Variants of a minibinder for a bacterial DUF2283 domain-containing protein

The starting design is a 93-residue minibinder that rests a strand and several helices against its target, a bacterial DUF2283 domain-containing protein. All structures and outcomes here are computed, and none has been confirmed by experiment.

Target: MAALKIYFDAEAKTLTVWFDNPENEFIAEETGQEVILIKDKDGKVIGFERLHYEMASIDDLTIEAVAI

Starting design: ANASITEIELNAEGGQLVFRIREPGRPTVSRPLSPRFLELDDDALADEIFRDLLDPASSPDEVDALVELLRRSGAHDSFRAKVAEIAEEARAA

Predicted complex (target, then binder):
């Protein structure tokens, strides 16, 4: 069952996006542009974390959402 | 731990792409995306969702730079593949 999981931490100001099971994390590599790449043991990127992420409201994210 | 963390999940539900959102101290909300998203090809779909996630506090130029970094790293390819998988699931429903 496919799902894309996203975590916004308002205190840490981080956005983390996971494409695979977080338990498969082998290494987290800083890119020098406020993004951390999360890779499994095969070097496949399984997630990323954006640093210094600002979101004032969840409504900023959902411009295409339909209120029904 | 939950006091500051919003959980957002992109799913296929009822033949639509849906954001399921869990904000601290609030009930879970499901927000379906416009049906037009399932009409986009995989690249366009991934790009629209990716940019929507990255844009709230960022300028368009900052978003472009992040997208390019994530493309060079392979992260965008992984994101695109996952989004395409979810979209296929929605179209099959």
């Amino acid at each position: 069952m496919a799902a894309l999981k996203i975590y916004f931490d308002a205190e840490a100001k981080t956005l983390t996006v996971w494409f695979d099971n977080p338990e498969n994390e082998f290494i987290a590599e800083e890119t020098g542009q406020e993004v951390i790449l999360i890779k499994d043991k095969d070097g496949k990127v399984i997630g990323f974390e954006r640093l210094h992420y600002e979101m004032a409201s969840i409504d900023d994210l959902t411009i295409e959402a339909v209120a029904i | 731990a939950n006091a500051s963390i919003t959980e957002i999940e992109l799913n296929a539900e009822g033949g639509q792409l849906v954001f399921r959102i869990r904000e601290p101290g609030r009930p879970t909300v499901s927000r379906p995306l416009s049906p037009r998203f399932l009409e986009l090809d995989d690249d366009a779909l991934a790009d629209e969702i990716f940019r929507d996630l990255l844009d709230p506090a960022s300028s368009p130029d900052e978003v472009d730079a992040l997208v390019e970094l994530l493309r060079r790293s392979g992260a965008h390819d992984s994101f695109r593949a996952k989004v395409a998988e979810i979209a296929e699931e929605a179209r099959a429903a």

The binder's first strand pairs with a target strand, with Thr6, Ile8 and Leu10 making backbone hydrogen bonds to target Phe8, Ile6 and Leu4. Its second helix meets target Ile6, Phe48 and Leu61, its third reaches from target Thr31 to Arg50, and its fourth covers target Leu4 and Phe19. Each trial edits the best binder so far, called the parent sequence.

Q: Is the D52I variant predicted to be a stronger binder than the starting design, or a weaker one?

A: A stronger one. Both side chains lie against target Leu61 from the binder's second helix, but isoleucine probably suits that nonpolar neighbour better than a charged aspartate does. D52I is carried forward.

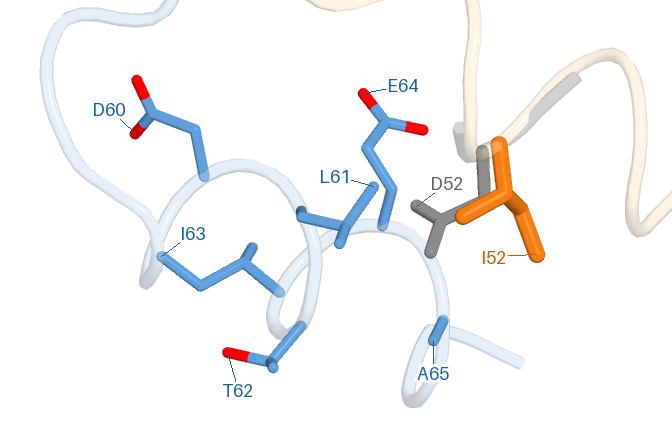
D52I, with the old side chain in gray, the new one in orange and target residues Asp60 to Ala65 in blue. Throughout, dashed lines are the polar contacts of just the one model drawn; the description keeps to bonds found in a majority of the models.

Q: Is N11V/P56V neutral as far as predicted binding goes?

A: Yes, neutral. On the binder's first strand, Val11 settles against target Ala3, which asparagine only grazed. Loop position 56 trades target Met55 for Tyr53. These shifts bring no net benefit, and the parent sequence stays.

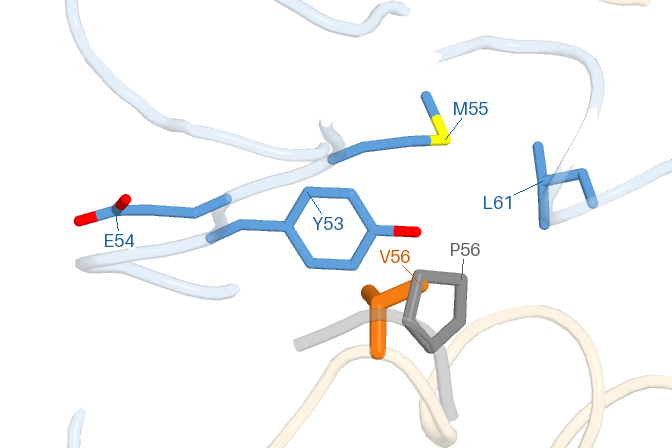
P56V beside target Tyr53, Glu54, Met55 and Leu61.

Q: Should L66F be avoided?

A: Not necessarily; it is predicted to be neutral. In the binder's third helix, phenylalanine keeps leucine's contact with target Arg50 and also reaches target Val35. The ring seems to fit without being needed, and it is not kept.

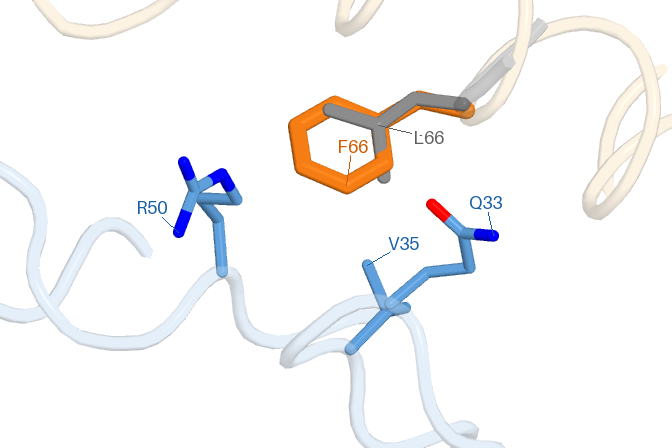
L66F near target Gln33, Val35 and Arg50.

Q: Which is expected to bind more tightly, the L53H variant or the parent sequence?

A: The parent sequence, which stays. Like leucine, histidine in the binder's second helix touches target Ile6 and makes a backbone hydrogen bond to target Tyr53. Elsewhere, binder Pro56 loses target Met55 and binder Phe79 loses target Val17. A polar ring probably sits poorly in this hydrophobic spot.

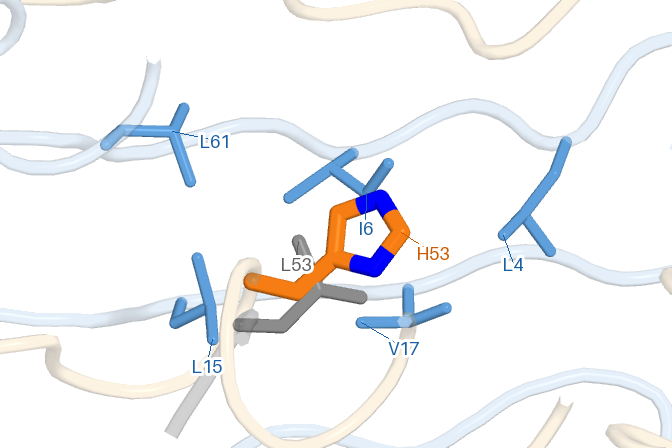
L53H among target Leu4, Ile6, Leu15, Val17 and Leu61.

Q: Would you expect T6F/I21F to help the binder engage its target?

A: No, modelled engagement seems unaffected. Binder Phe6 keeps the strand pairing with target Phe8 and adds target Met55. On the binder's second strand, Phe21 extends beyond target Ile58 to Leu61 and Ile63. The added nonpolar contact earns nothing overall, so neither edit is kept.

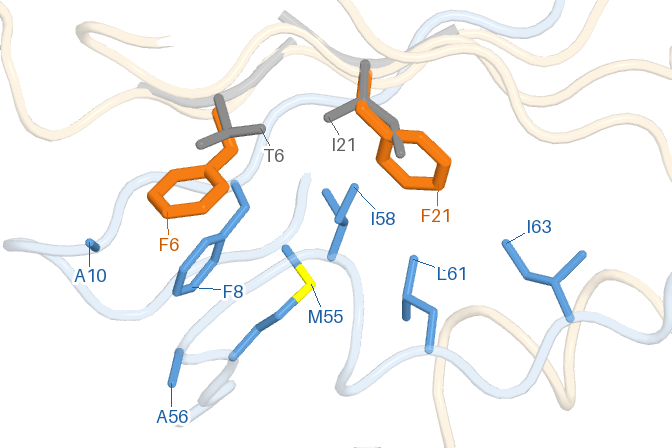
T6F/I21F with target Phe8, Met55, Ile58, Leu61 and Ile63.

Q: Which better describes the I52V variant, stronger or weaker than the parent sequence?

A: Neither; it is predicted to bind equivalently. Valine still meets target Leu61 and also touches Glu64 and Ala65 on the target's helix. A slightly smaller aliphatic side chain appears to serve equally well, and binder Ile52 stays.

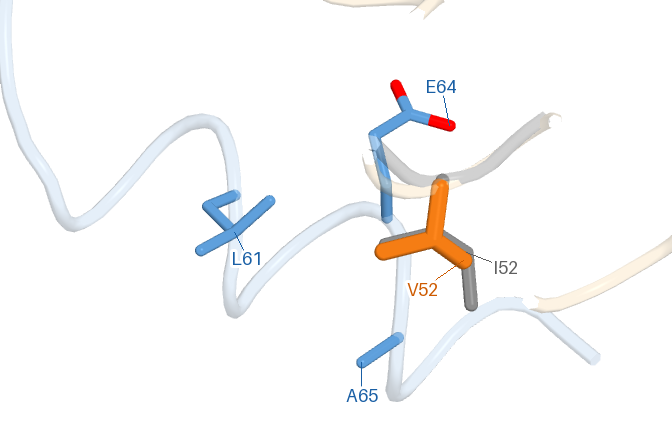
I52V against target Leu61, Glu64 and Ala65.

Q: Is A1S/D55S neutral for predicted binding?

A: No, it is beneficial, and both edits are kept. Neither the binder's first residue nor position 55 in its second helix has a stable target contact before or after, although binder Phe37 gains target Ile68 and binder Pro56 gains target Tyr53. Removing a negative charge near target Glu64 may ease repulsion, but the trial does not separate the edits.

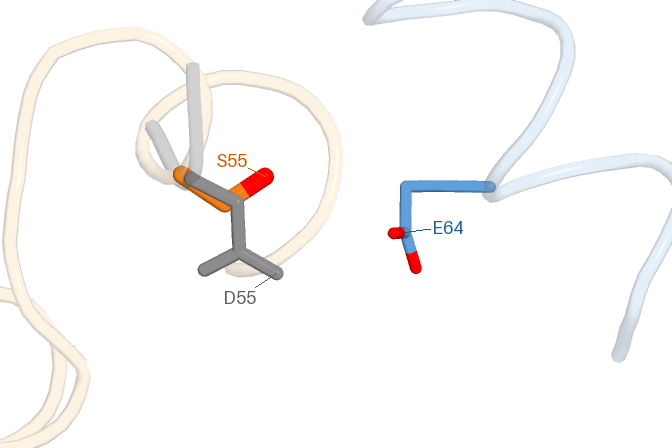
D55S near target Glu64.

Q: Is F79M an edit to avoid?

A: No, it boosts predicted binding and is carried forward. In the binder's fourth helix, methionine retains target Leu4 and Phe19 but gives up Val17. Meanwhile binder Phe50 gains target Phe19, and binder Lys82 gains target Leu4. Removing the rigid ring may let these neighbours settle closer.

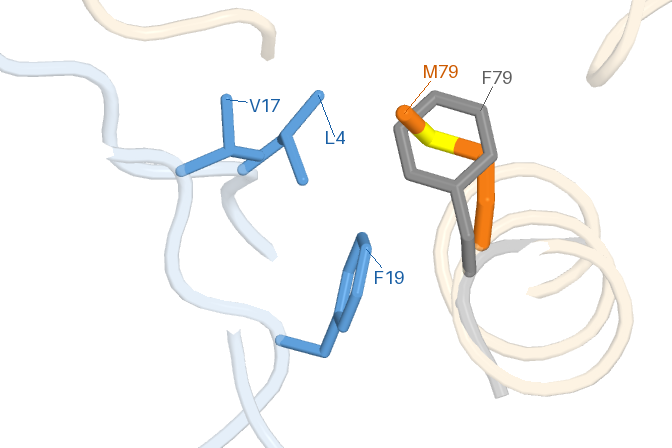
F79M with target Leu4, Val17 and Phe19.

Q: Compare P56H/A75L with the parent sequence: which is modelled as the tighter binder?

A: The parent sequence, so both edits are dropped. Binder His56 keeps target Tyr53 and Asp60 but loses proline's contacts with target Met55 and Leu61. In the binder's fourth helix, Leu75 presses on target Phe19, Leu37, Val45 and Phe48, where alanine made little contact, while binder Phe50, Leu66 and Leu70 lose contacts. The altered loop, crowding by leucine, or both could be responsible.

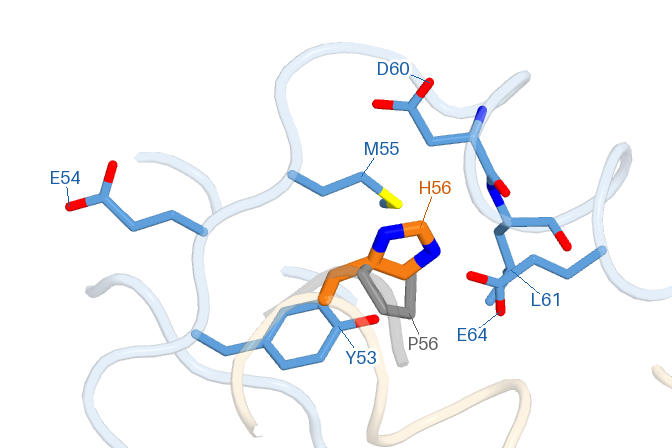
P56H beside target Tyr53, Met55, Asp60 and Leu61.

Q: Should M79G help the binder engage the target?

A: No, predicted engagement is about the same. Glycine gives up target Leu4 and hardly reaches target Phe19, while binder Arg72 gains a hydrogen bond to target Gln33. This suggests that F79M owes more to losing the ring than to methionine's own packing. Binder Met79 stays.

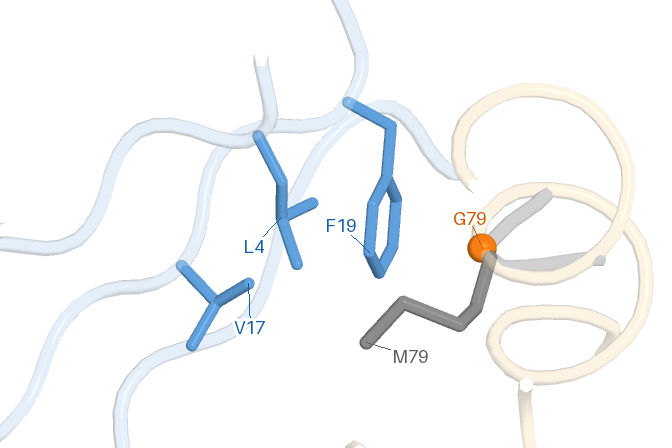
M79G with target Leu4, Val17 and Phe19.

Q: Does T6I/I52L give a stronger or a weaker binder than the parent sequence?

A: Neither; computed binding is equivalent. Binder Ile6 preserves the pairing with target Phe8 and reaches target Ile58, which binder Glu23 releases. Binder Leu52 keeps target Leu61 and Ala65 and adds Glu64. Both sites seem to accept these aliphatic side chains, and the parent sequence is unchanged.

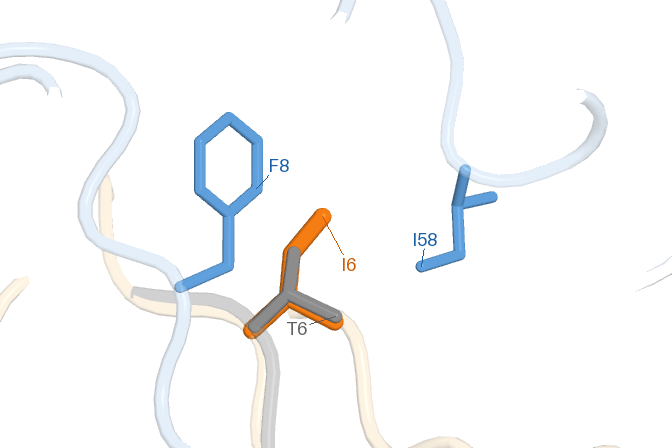
T6I beside target Phe8 and Ile58.

Q: Is N11R/F37L neutral as far as modelled binding goes?

A: No, it is beneficial, and both edits are kept. Binder Arg11 only brushes target Met1 to Ala3, whereas asparagine rested on Ala3. In the binder's first helix, Leu37 contacts target Ile68, where phenylalanine merely skimmed target Ala65. Binder Ile52 also gains target Ile68, and binder Ser55 and Pro56 gain target Glu64. A closer fit along the target's C-terminal end is a plausible cause, though neither edit can be credited alone.

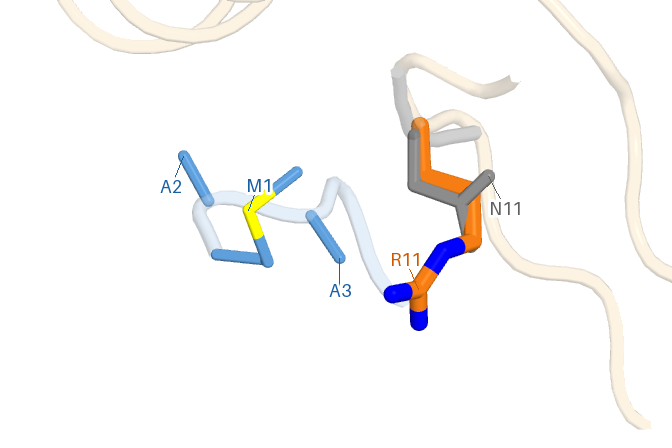
N11R near target Met1, Ala2 and Ala3.

Q: Should L69H/E89R be avoided?

A: Not necessarily; the prediction is neutral. In the binder's third helix, His69 retains target Thr31, Gln33 and Val35 and adds hydrogen bonding to Thr31. In its fourth, Arg89 still touches target Ala2 but loses glutamate's hydrogen bond there and the contact with target Met1. Gain and loss may cancel, and neither edit is kept.

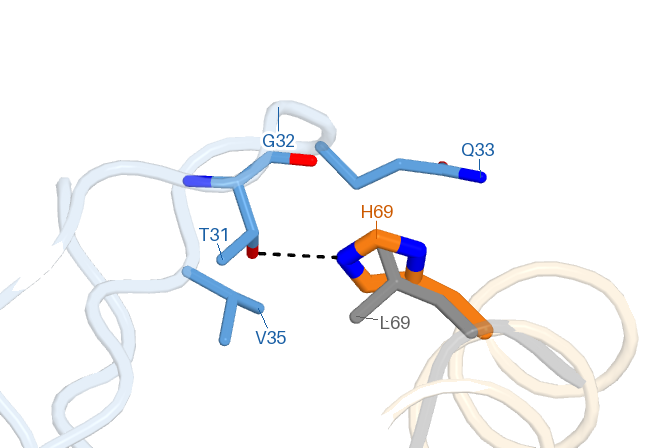
L69H with target Thr31, Gly32, Gln33 and Val35.

Q: Which is predicted to hold the target more tightly, the R36V variant or the parent sequence?

A: Neither; they look equivalent. Arginine in the binder's first helix makes a hydrogen bond to the backbone of target Ile68, a residue valine scarcely reaches. That bond to the chain's end appears dispensable, but the parent sequence stays.

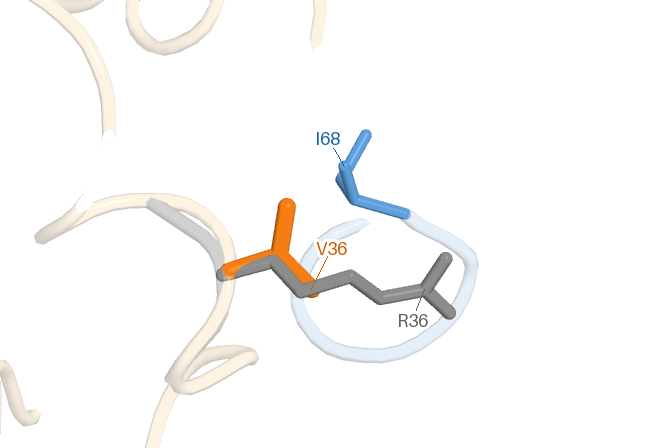
R36V near target Ile68.

Q: Would you expect E48I/I52F to help engagement?

A: No, it is predicted to hinder it, and the pair is dropped. In the binder's second helix, Ile48 firms up a faint contact with target Ile68, and Phe52 retains target Glu64, Ala65 and Ile68. However, binder Ser34 loses its backbone hydrogen bond with target Ala65, and binder Phe19 loses target Leu61. The larger ring may nudge the target's helix aside, though E48I could also contribute.

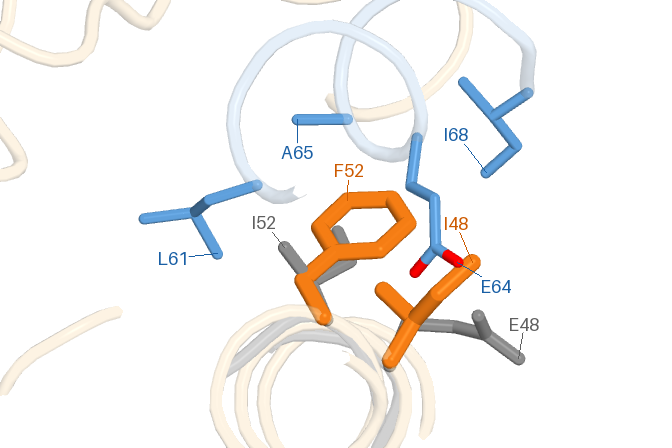
E48I/I52F against target Leu61, Glu64, Ala65 and Ile68.

Q: Is the S34V/S78W variant modelled as stronger or weaker than the parent sequence?

A: Weaker, so it is set aside. Binder loop residue Val34 touches target Val66 but forfeits serine's hydrogen bonds to the backbone of target Ala65 and Ile68. In the binder's fourth helix, Trp78 exchanges a hydrogen bond to target Val45 for one to target Phe19 and spreads over target Asp20, Lys44 and Ile46, while binder Ile86 loses target Leu4. Either the lost bonds or the added bulk could explain the drop.

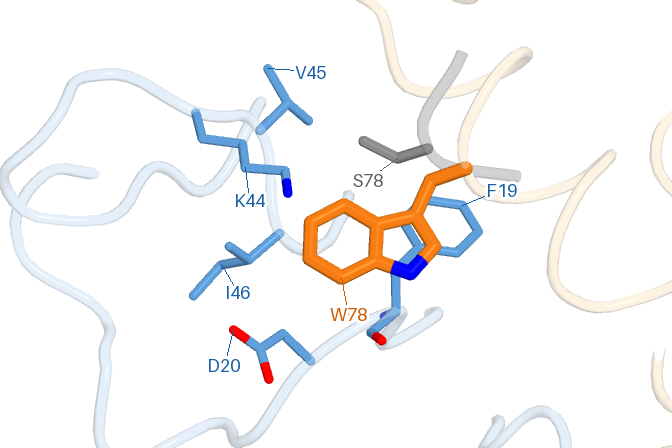
S78W among target Phe19, Asp20, Lys44, Val45 and Ile46.

Q: Is T6Y neutral for predicted binding?

A: Yes, and it is not kept. Tyrosine maintains the pairing with target Phe8 and reaches target Ile58 as binder Glu23 lets go of it. As with phenylalanine and isoleucine here, the backbone hydrogen bond probably matters more than the side chain.

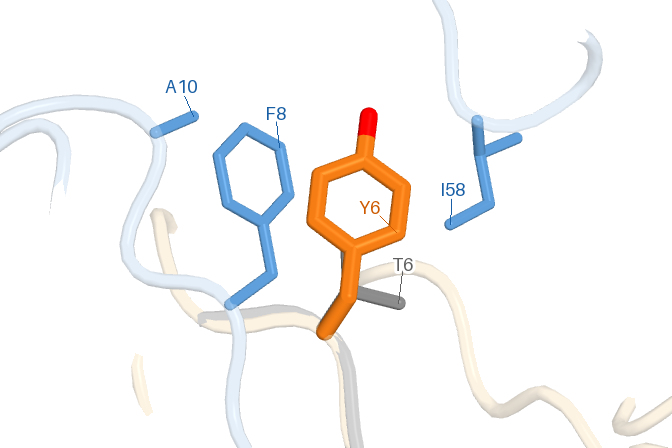
T6Y beside target Phe8, Ala10 and Ile58.

The best design overall carries A1S/N11R/F37L/D52I/D55S/F79M. It is predicted to bind far better than the starting design, and its interface is modelled with confidence.

Final design: SNASITEIELRAEGGQLVFRIREPGRPTVSRPLSPRLLELDDDALADEIFRILLSPASSPDEVDALVELLRRSGAHDSMRAKVAEIAEEARAA

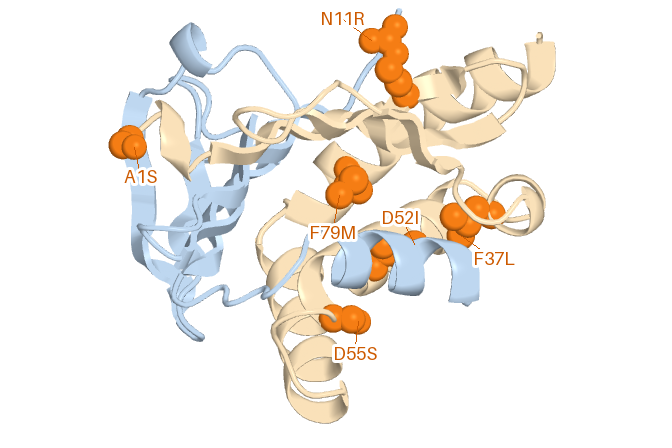
The final complex, with the target in pale blue, the binder in pale orange and the side chains that differ from the start as orange spheres.

The predictions favor a binder that pairs its first strand, through positions 6, 8 and 10, with target Phe8, Ile6 and Leu4. Larger side chains at binder position 6 are tolerated but bring no evident gain. Along the target's C-terminal stretch from Leu61 to Ile68, they favor an aliphatic residue at binder position 52, whether isoleucine, valine or leucine, over aspartate. Binder Leu37 and Ser55 also line this stretch in the best design, although each arrives with a partner edit.

Against the target's nonpolar strands, the predictions favor leucine over histidine at binder position 53, and something less bulky than phenylalanine at 79. They disfavor P56H/A75L, E48I/I52F and S34V/S78W, each of which adds bulk while existing contacts are lost. On this target, they reward modest nonpolar side chains that leave the backbone hydrogen bonds and neighbouring packing in place.